The target is an integrase from Burkholderiales, possibly just one domain of the protein. Its sequence is: MNGVPEDFPRGDTAATIPGAQPKFIARKIDGRYVVGLTKEERHERWKYCEDLAQQLADRTLRKHAAGLISDFDAFYKETEQRVRGQGWDLSNEEVIWLMKRTQILAASPL

The starting design is a 94-residue minibinder: SLEELKEKARKSLDKAGDKLKAGEDPEEVIEDVKEELMEIVKDASDEMKDKVYAHVDEFEEDMKAIMKEQGSSEKKLRKQLKPVIKLKVKLFML

Structure prediction before any mutation:
């Protein structure tokens, strides 16, 4: 079984407020404080995001084959905007990773 | 017509909301509405698919409200909404 890629989000990015120092947010799980994702949570999130990336890459290739993409940079920016608005239960970090992964998966057959 | 298909989709989602209020299993309710919606959109234009997607978004908000009234935790809510999210992903990818 392959491990989660090193670049997949850990959920431990500090909350940033303008003019304030970054702060880490911890959850209490079974009497312990946990910052970010547990190893099991991270693996589940990665599987979810990887599956989405494969579907988005397939969608990208289908639209390209249909002649619907004239500017890939514009297409990916629009796709990211739509994904952010879709309510797919994704953090900002996960959307960034998802879009990068989508572009990698779609790039080979171009 | 576009209005007839929108009405069919809305009615299907309203029925699902009623079943959730009655305490039926969310996974079963969502699977039933998924089958109905996929039949509605199978030959539909992209415009029609987007309209059905918008109705699913409205249904998701209704489901959240129902489950919160029933005392569901955020963790339980997130788990029970997964089938709706999967449906939205499927509609987006069509």
């Amino acid at each position: 079984m392959n491990g989660v890629p090193e670049d997949f989000p850990r959920g431990d990015t500090a909350a940033t407020i303008p003019g304030a120092q970054p702060k880490f947010i911890a959850r209490k799980i079974d009497g312990r404080y946990v910052v970010g994702l547990t190893k099991e949570e991270r693996h589940e999130r990665w599987k979810y995001c990887e599956d989405l990336a494969q579907q988005l890459a397939d969608r990208t290739l289908r639209k390209h084959a249909a002649g619907l993409i004239s500017d890939f940079d514009a297409f990916y920016k629009e796709t990211e905007q739509r994904v952010r608005g879709q309510g797919w239960d994704l953090s900002n970090e996960e959307v960034i990773w998802l879009m990068k992964r989508t572009q990698i998966l779609a790039a080979s057959p171009l | 017509s576009l209005e007839e298909l929108k009405e069919k989709a809305r009615k299907s989602l309203d029925k699902a909301g009623d079943k959730l209020k009655a305490g039926e299993d969310p996974e079963e309710v969502i699977e039933d509405v998924k089958e109905e919606l996929m039949e509605i959109v199978k030959d539909a234009s992209d415009e029609m698919k987007d309209k059905v997607y918008a109705h699913v978004d409205e249904f998701e908000e209704d489901m959240k409200a129902i489950m919160k009234e029933q005392g569901s935790s955020e963790k339980k809510l997130r788990k029970q909404l997964k089938p709706v999210i999967k449906l939205k992903v499927k509609l987006f990818m069509l």

The site on the target comprises the helical residues Tyr48, Leu52, Gln55, Leu56, Arg59, Arg62, Lys63, Arg82, Val83 and Gln86, along with Gly87, Trp88 and Asp89 in a loop. Every structure and binding outcome here comes from computation, not measurement. All substitutions are in the binder, and each candidate is built from and compared with the running best.

Problem: What does Y53W, in the binder's third helix, do?

Solution: Predicted affinity is about the same, and the starting design stays. Tyr53 packs against target Gln86 and hydrogen-bonds to Gln86 and Trp88, whereas tryptophan only grazes Gln86. Those hydrogen bonds appear dispensable.

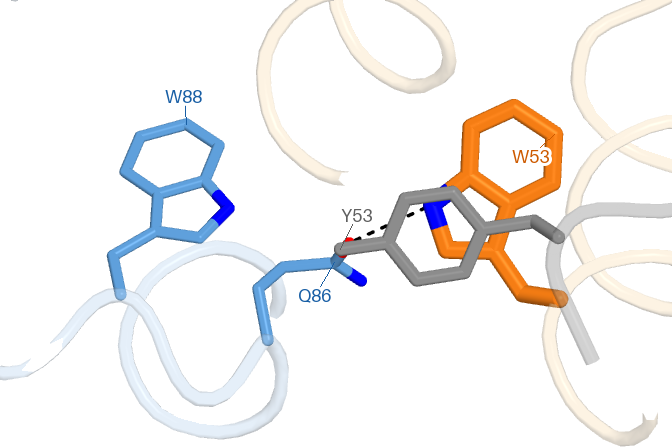
Y53W near target Gln86 and Trp88, with the old side chain gray, the new one orange and target residues blue. Throughout, dashed lines are the polar contacts of just the one model drawn; a bond that most other predictions lack is treated as absent in the text.

Problem: How do E60D, I85P and L94I fare together?

Solution: Predicted affinity falls sharply, and no reliable pose emerges. Glu60 has no steady target contact, Ile85 rests on target Trp88, and the Leu94 backbone hydrogen-bonds to target Arg62. Proline may distort the fourth helix, though its effect is not isolated.

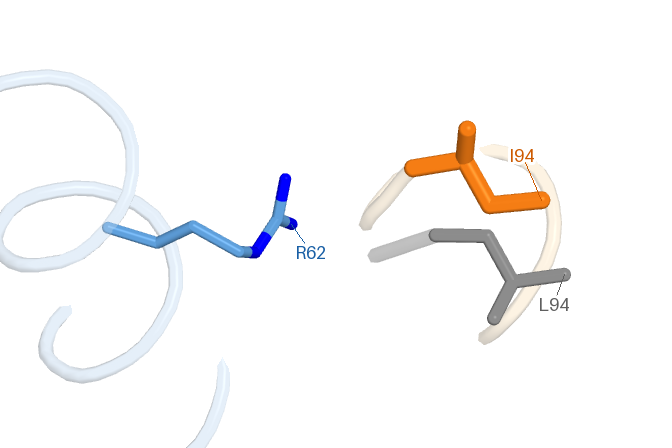
L94I beside target Arg62.

Problem: What about R78E, F92E and L94M?

Solution: The modelled interaction gets far weaker, leaving the binder's placement uncertain. Arg78 forms a salt bridge with target Asp89, and Phe92 packs against target Leu56, Arg59, Arg82, Gln86 and Trp88. A charge replacing that ring is plausibly costly, but the other substitutions could contribute.

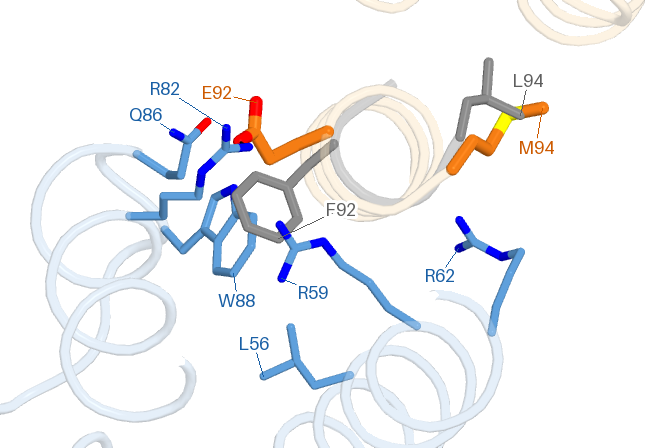
F92E and L94M with target Leu56, Arg59, Arg62, Arg82, Gln86 and Trp88.

Problem: What happens with L94Q, at the binder's C-terminus?

Solution: Predicted affinity rises, and this candidate becomes the running best. The backbone hydrogen bond to target Arg62 fades to a light touch, while binder Asp46 gains packing against target Arg82. A polar residue may suit this chain end, though the contacts do not clearly explain the gain.

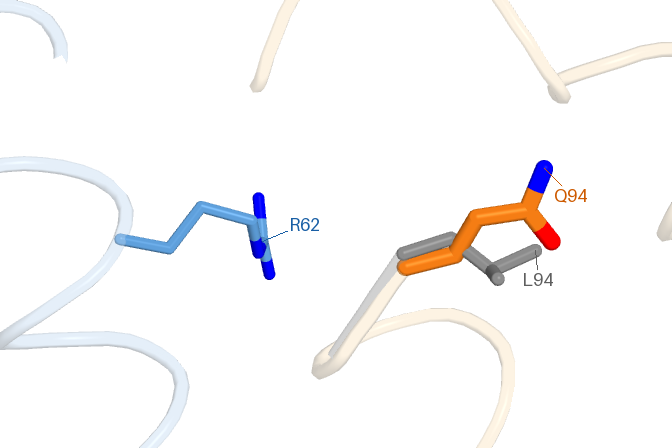
L94Q beside target Arg62.

Problem: How does F92L, in the fourth helix, compare?

Solution: It is far inferior by the score. Phe92 nestles among target Leu56, Arg59, Arg82, Val83, Gln86 and Trp88, and with leucine the model finds no dependable pose. Hydrophobicity alone seems insufficient, perhaps because the pocket needs a broad, flat ring.

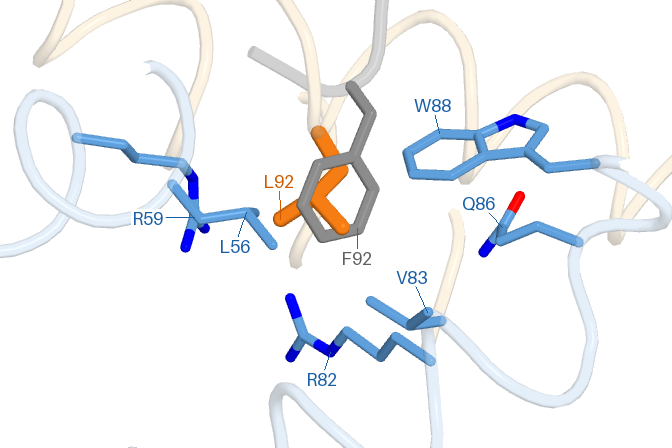
F92L among target Leu56, Arg59, Arg82, Val83, Gln86 and Trp88.

Problem: What follows from Y53L?

Solution: The modelled interaction gets stronger, so Leu53 joins Gln94 in the running best. Like tryptophan, leucine gives up tyrosine's hydrogen bonds to target Gln86 and Trp88 and only brushes Gln86. A smaller side chain may be easier to accommodate here, but no new contact accounts for the gain.

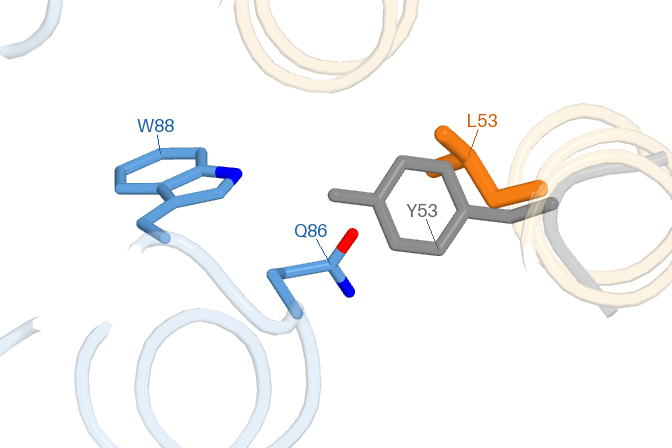
Y53L near target Gln86 and Trp88.

Problem: What is the effect of D46E, in the third helix?

Solution: Predicted affinity is essentially unchanged, and Asp46 stays. Both acids form salt bridges with target Arg59, Lys63 and Arg82. Glutamate loses the packing on Arg82 but also avoids a close approach to the like-charged target Glu78. The charge probably matters more than the length.

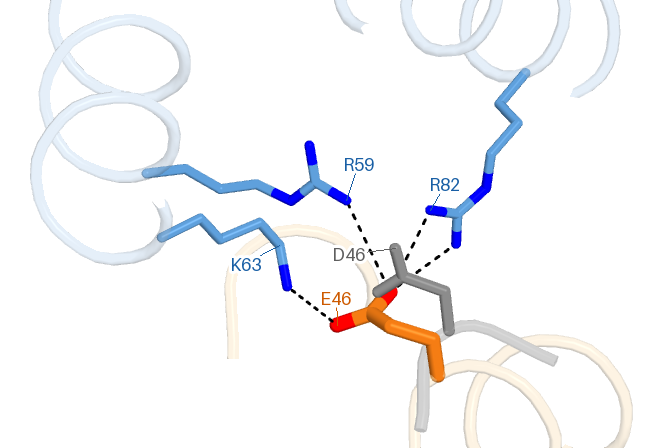
D46E facing target Arg59, Lys63 and Arg82.

Problem: How does M93L, near the end of the fourth helix, fare?

Solution: Predicted affinity is much lower. Leucine keeps methionine's packing on target Gln55 and Leu56 and its backbone hydrogen bond to Arg62, but loses Trp88. Binder Phe92 picks up target Val83 without making up the difference. Methionine's flexible, unbranched chain may fit this surface more closely.

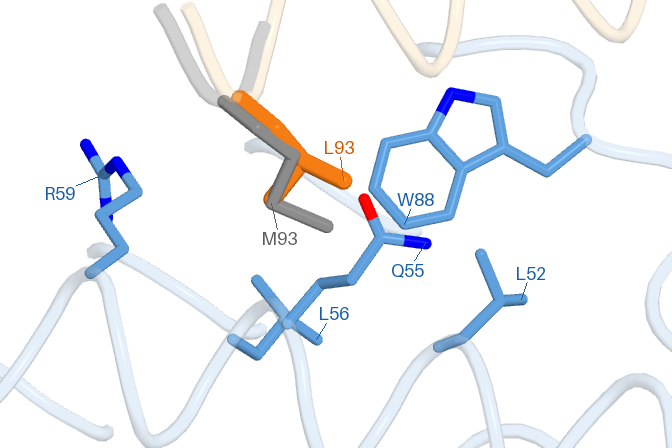
M93L with target Leu52, Gln55, Leu56, Arg59 and Trp88.

Problem: What do D50S, D57E and M93K do in combination?

Solution: Predicted affinity falls steeply, with no trustworthy pose. Asp50 pairs with target Arg82, while Asp57 only skims target Gln86. Serine removes the salt bridge's acid, and lysine brings a charge to Met93's largely nonpolar spot near target arginines. Either could hurt.

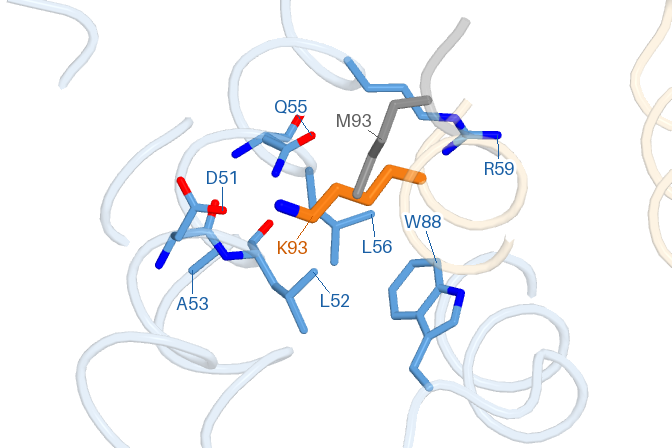
M93K, laid onto the earlier design's pose, with target Asp51, Leu52, Ala53, Gln55, Leu56, Arg59 and Trp88.

Problem: What does R78E, in the fourth helix, do alone?

Solution: The candidate is level by the score and is not kept. Arg78 no longer holds its initial salt bridge to target Asp89 in the running best, and glutamate makes no steady contact either. This suggests that R78E was not the main cause of the earlier loss with F92E and L94M.

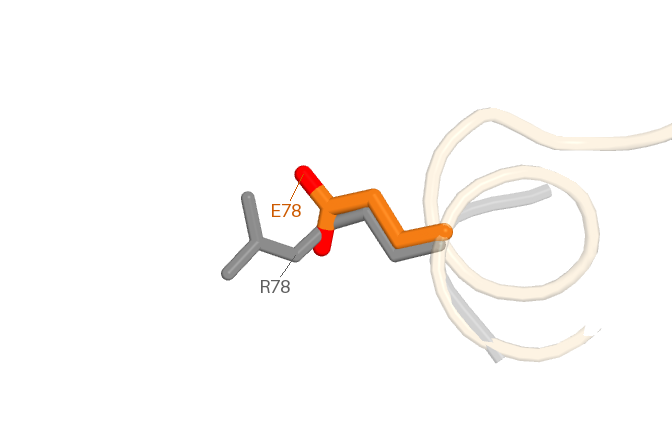
R78E, with no target residue close enough to draw.

Problem: How does F92Q compare?

Solution: The modelled interaction gets much weaker, and no pose is convincing. Glutamine is smaller and more polar than phenylalanine, so it probably cannot reproduce the ring's packing across target Leu56, Arg59, Arg82, Gln86 and Trp88.

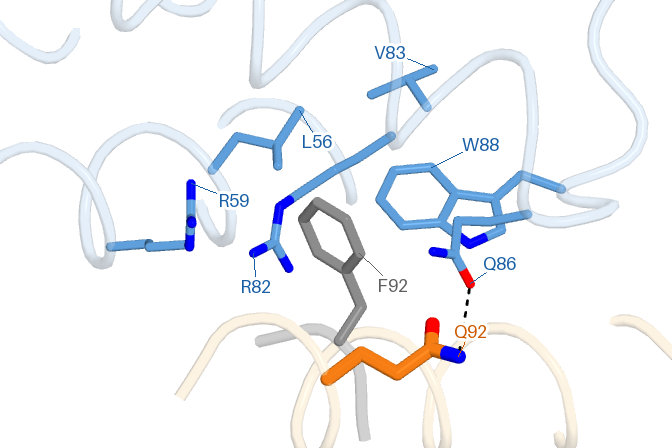
F92Q among target Leu56, Arg59, Arg82, Val83, Gln86 and Trp88.

Problem: What comes of D50N, V89T and M93L together?

Solution: Predicted affinity is far lower. Asn50 loses the salt bridge to target Arg82, and binder Asp46 loses its bridges to Arg59 and Arg82. Thr89 adds a hydrogen bond to target Trp88 but gives up valine's packing on Leu52. Binder Ile85 gains target Gly87, and Phe92 gains target Val83 and a backbone hydrogen bond to Arg59, without rescuing the candidate. Leu93 does reach Trp88 here, but M93L is costly alone, so the other substitutions' share is unclear.

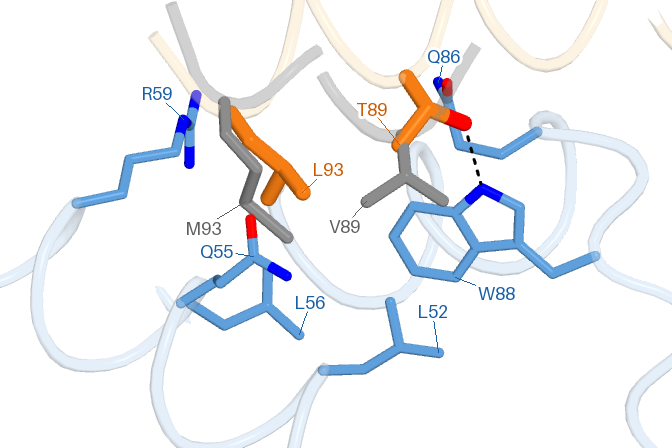
M93L and V89T with target Leu52, Gln55, Leu56, Arg59, Gln86 and Trp88.

Problem: What about F92I?

Solution: Predicted affinity falls heavily, and the binder has no well-defined pose. Isoleucine is hydrophobic but, like leucine, lacks the ring that spans target Leu56, Arg82 and Trp88. Size and shape again seem to matter.

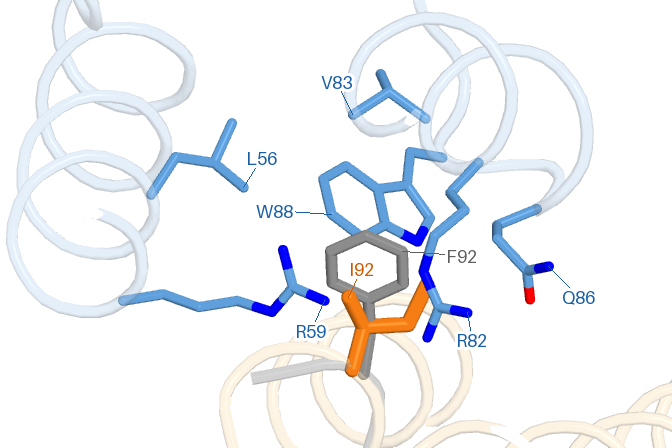
F92I among target Leu56, Arg59, Arg82, Val83, Gln86 and Trp88.

Problem: What does M93Q do?

Solution: The modelled interaction gets weaker, though less drastically than with leucine. Glutamine keeps target Gln55 and the backbone hydrogen bond to Arg62, and adds packing on Arg59 and another hydrogen bond to Arg62. It loses Leu56 and Trp88, however, and the polar gains apparently do not repay that hydrophobic packing.

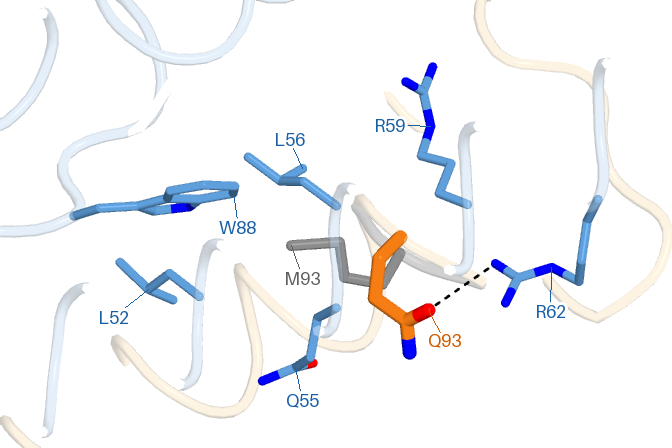
M93Q with target Leu52, Gln55, Leu56, Arg59, Arg62 and Trp88.

Problem: How do D43N, in a loop, and Q80A and P83A, in the fourth helix, fare?

Solution: This candidate is superior by the score and becomes the running best. None of these positions touches the target steadily before or after, so the contacts offer no explanation. Alanine favors helices, especially compared with proline, and may steady the helix bearing Phe92 and Met93, but no single substitution can be credited.

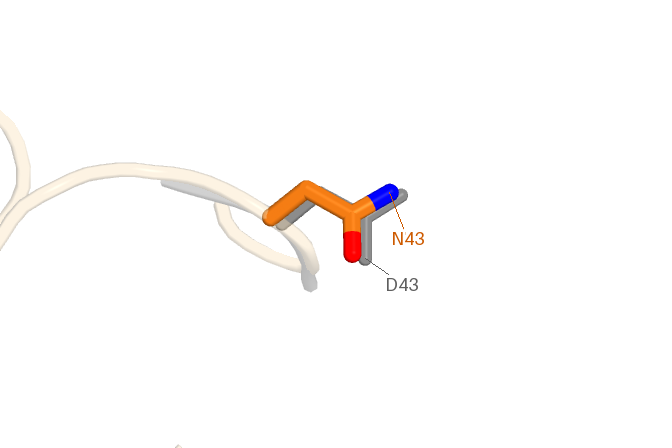
D43N, with no target residue close enough to draw.

Problem: What happens with D46L, D50W and M93W?

Solution: Predicted affinity is much lower, and the model cannot place the binder with confidence. The candidate removes both acids that pair with the target's basic patch of Arg59, Lys63 and Arg82. It also puts a bulky ring where Met93 fits against target Gln55, Leu56, Arg59 and Trp88. Lost attraction and crowding may both contribute.

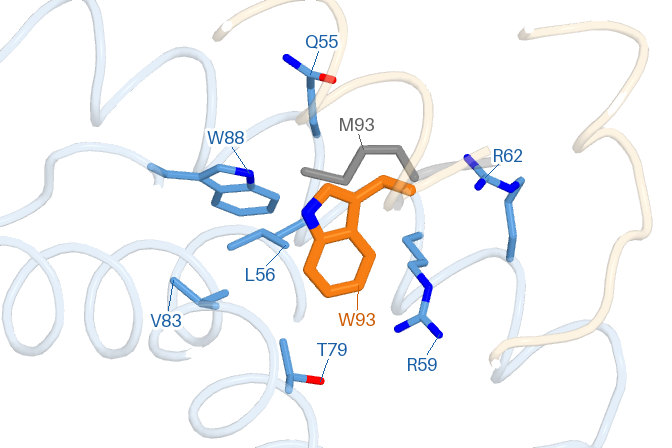
M93W with target Gln55, Leu56, Arg59, Arg62, Thr79, Val83 and Trp88.

The best design overall carries D43N, Y53L, Q80A, P83A and L94Q. Its interface is confidently modelled, and its predicted affinity is far higher than that of the start. Its sequence is: SLEELKEKARKSLDKAGDKLKAGEDPEEVIEDVKEELMEIVKNASDEMKDKVLAHVDEFEEDMKAIMKEQGSSEKKLRKALKAVIKLKVKLFMQ

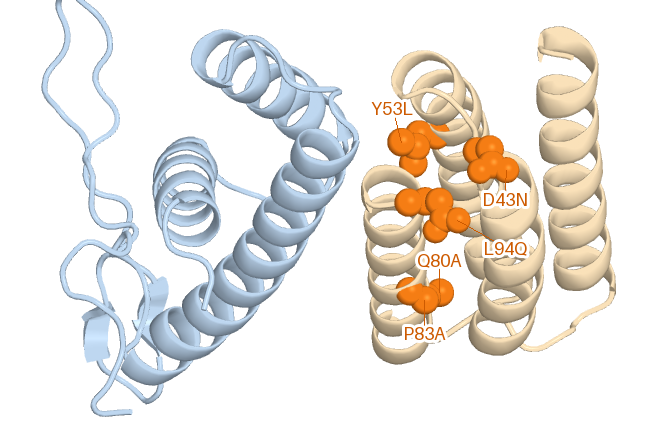
The final complex, with the target pale blue, the binder pale orange and side chains that differ from the start as orange spheres.

For this target, the predictions favor a helix that lays nonpolar side chains across target Leu52, Leu56 and Trp88. On the binder, that means the aromatic ring of Phe92 and the flexible chain of Met93, supported by Ile85 and Val89. Backbone hydrogen bonds link binder Lys88 to the main chain of target Gln86, and the main chain of Met93 to target Arg62. Acids at binder positions 46 and 50 complement target Arg59, Lys63 and Arg82, with aspartate or glutamate serving at 46.

Around this core, the predictions prefer leucine at binder position 53, glutamine at 94, and the combination of Asn43, Ala80 and Ala83. They argue against aliphatic or polar replacements for Phe92, and against branched or polar replacements for Met93. On the weaker evidence of combined substitutions, they also discourage removing the two acids, putting a charge or a large ring at 93, or placing proline in the binding helix.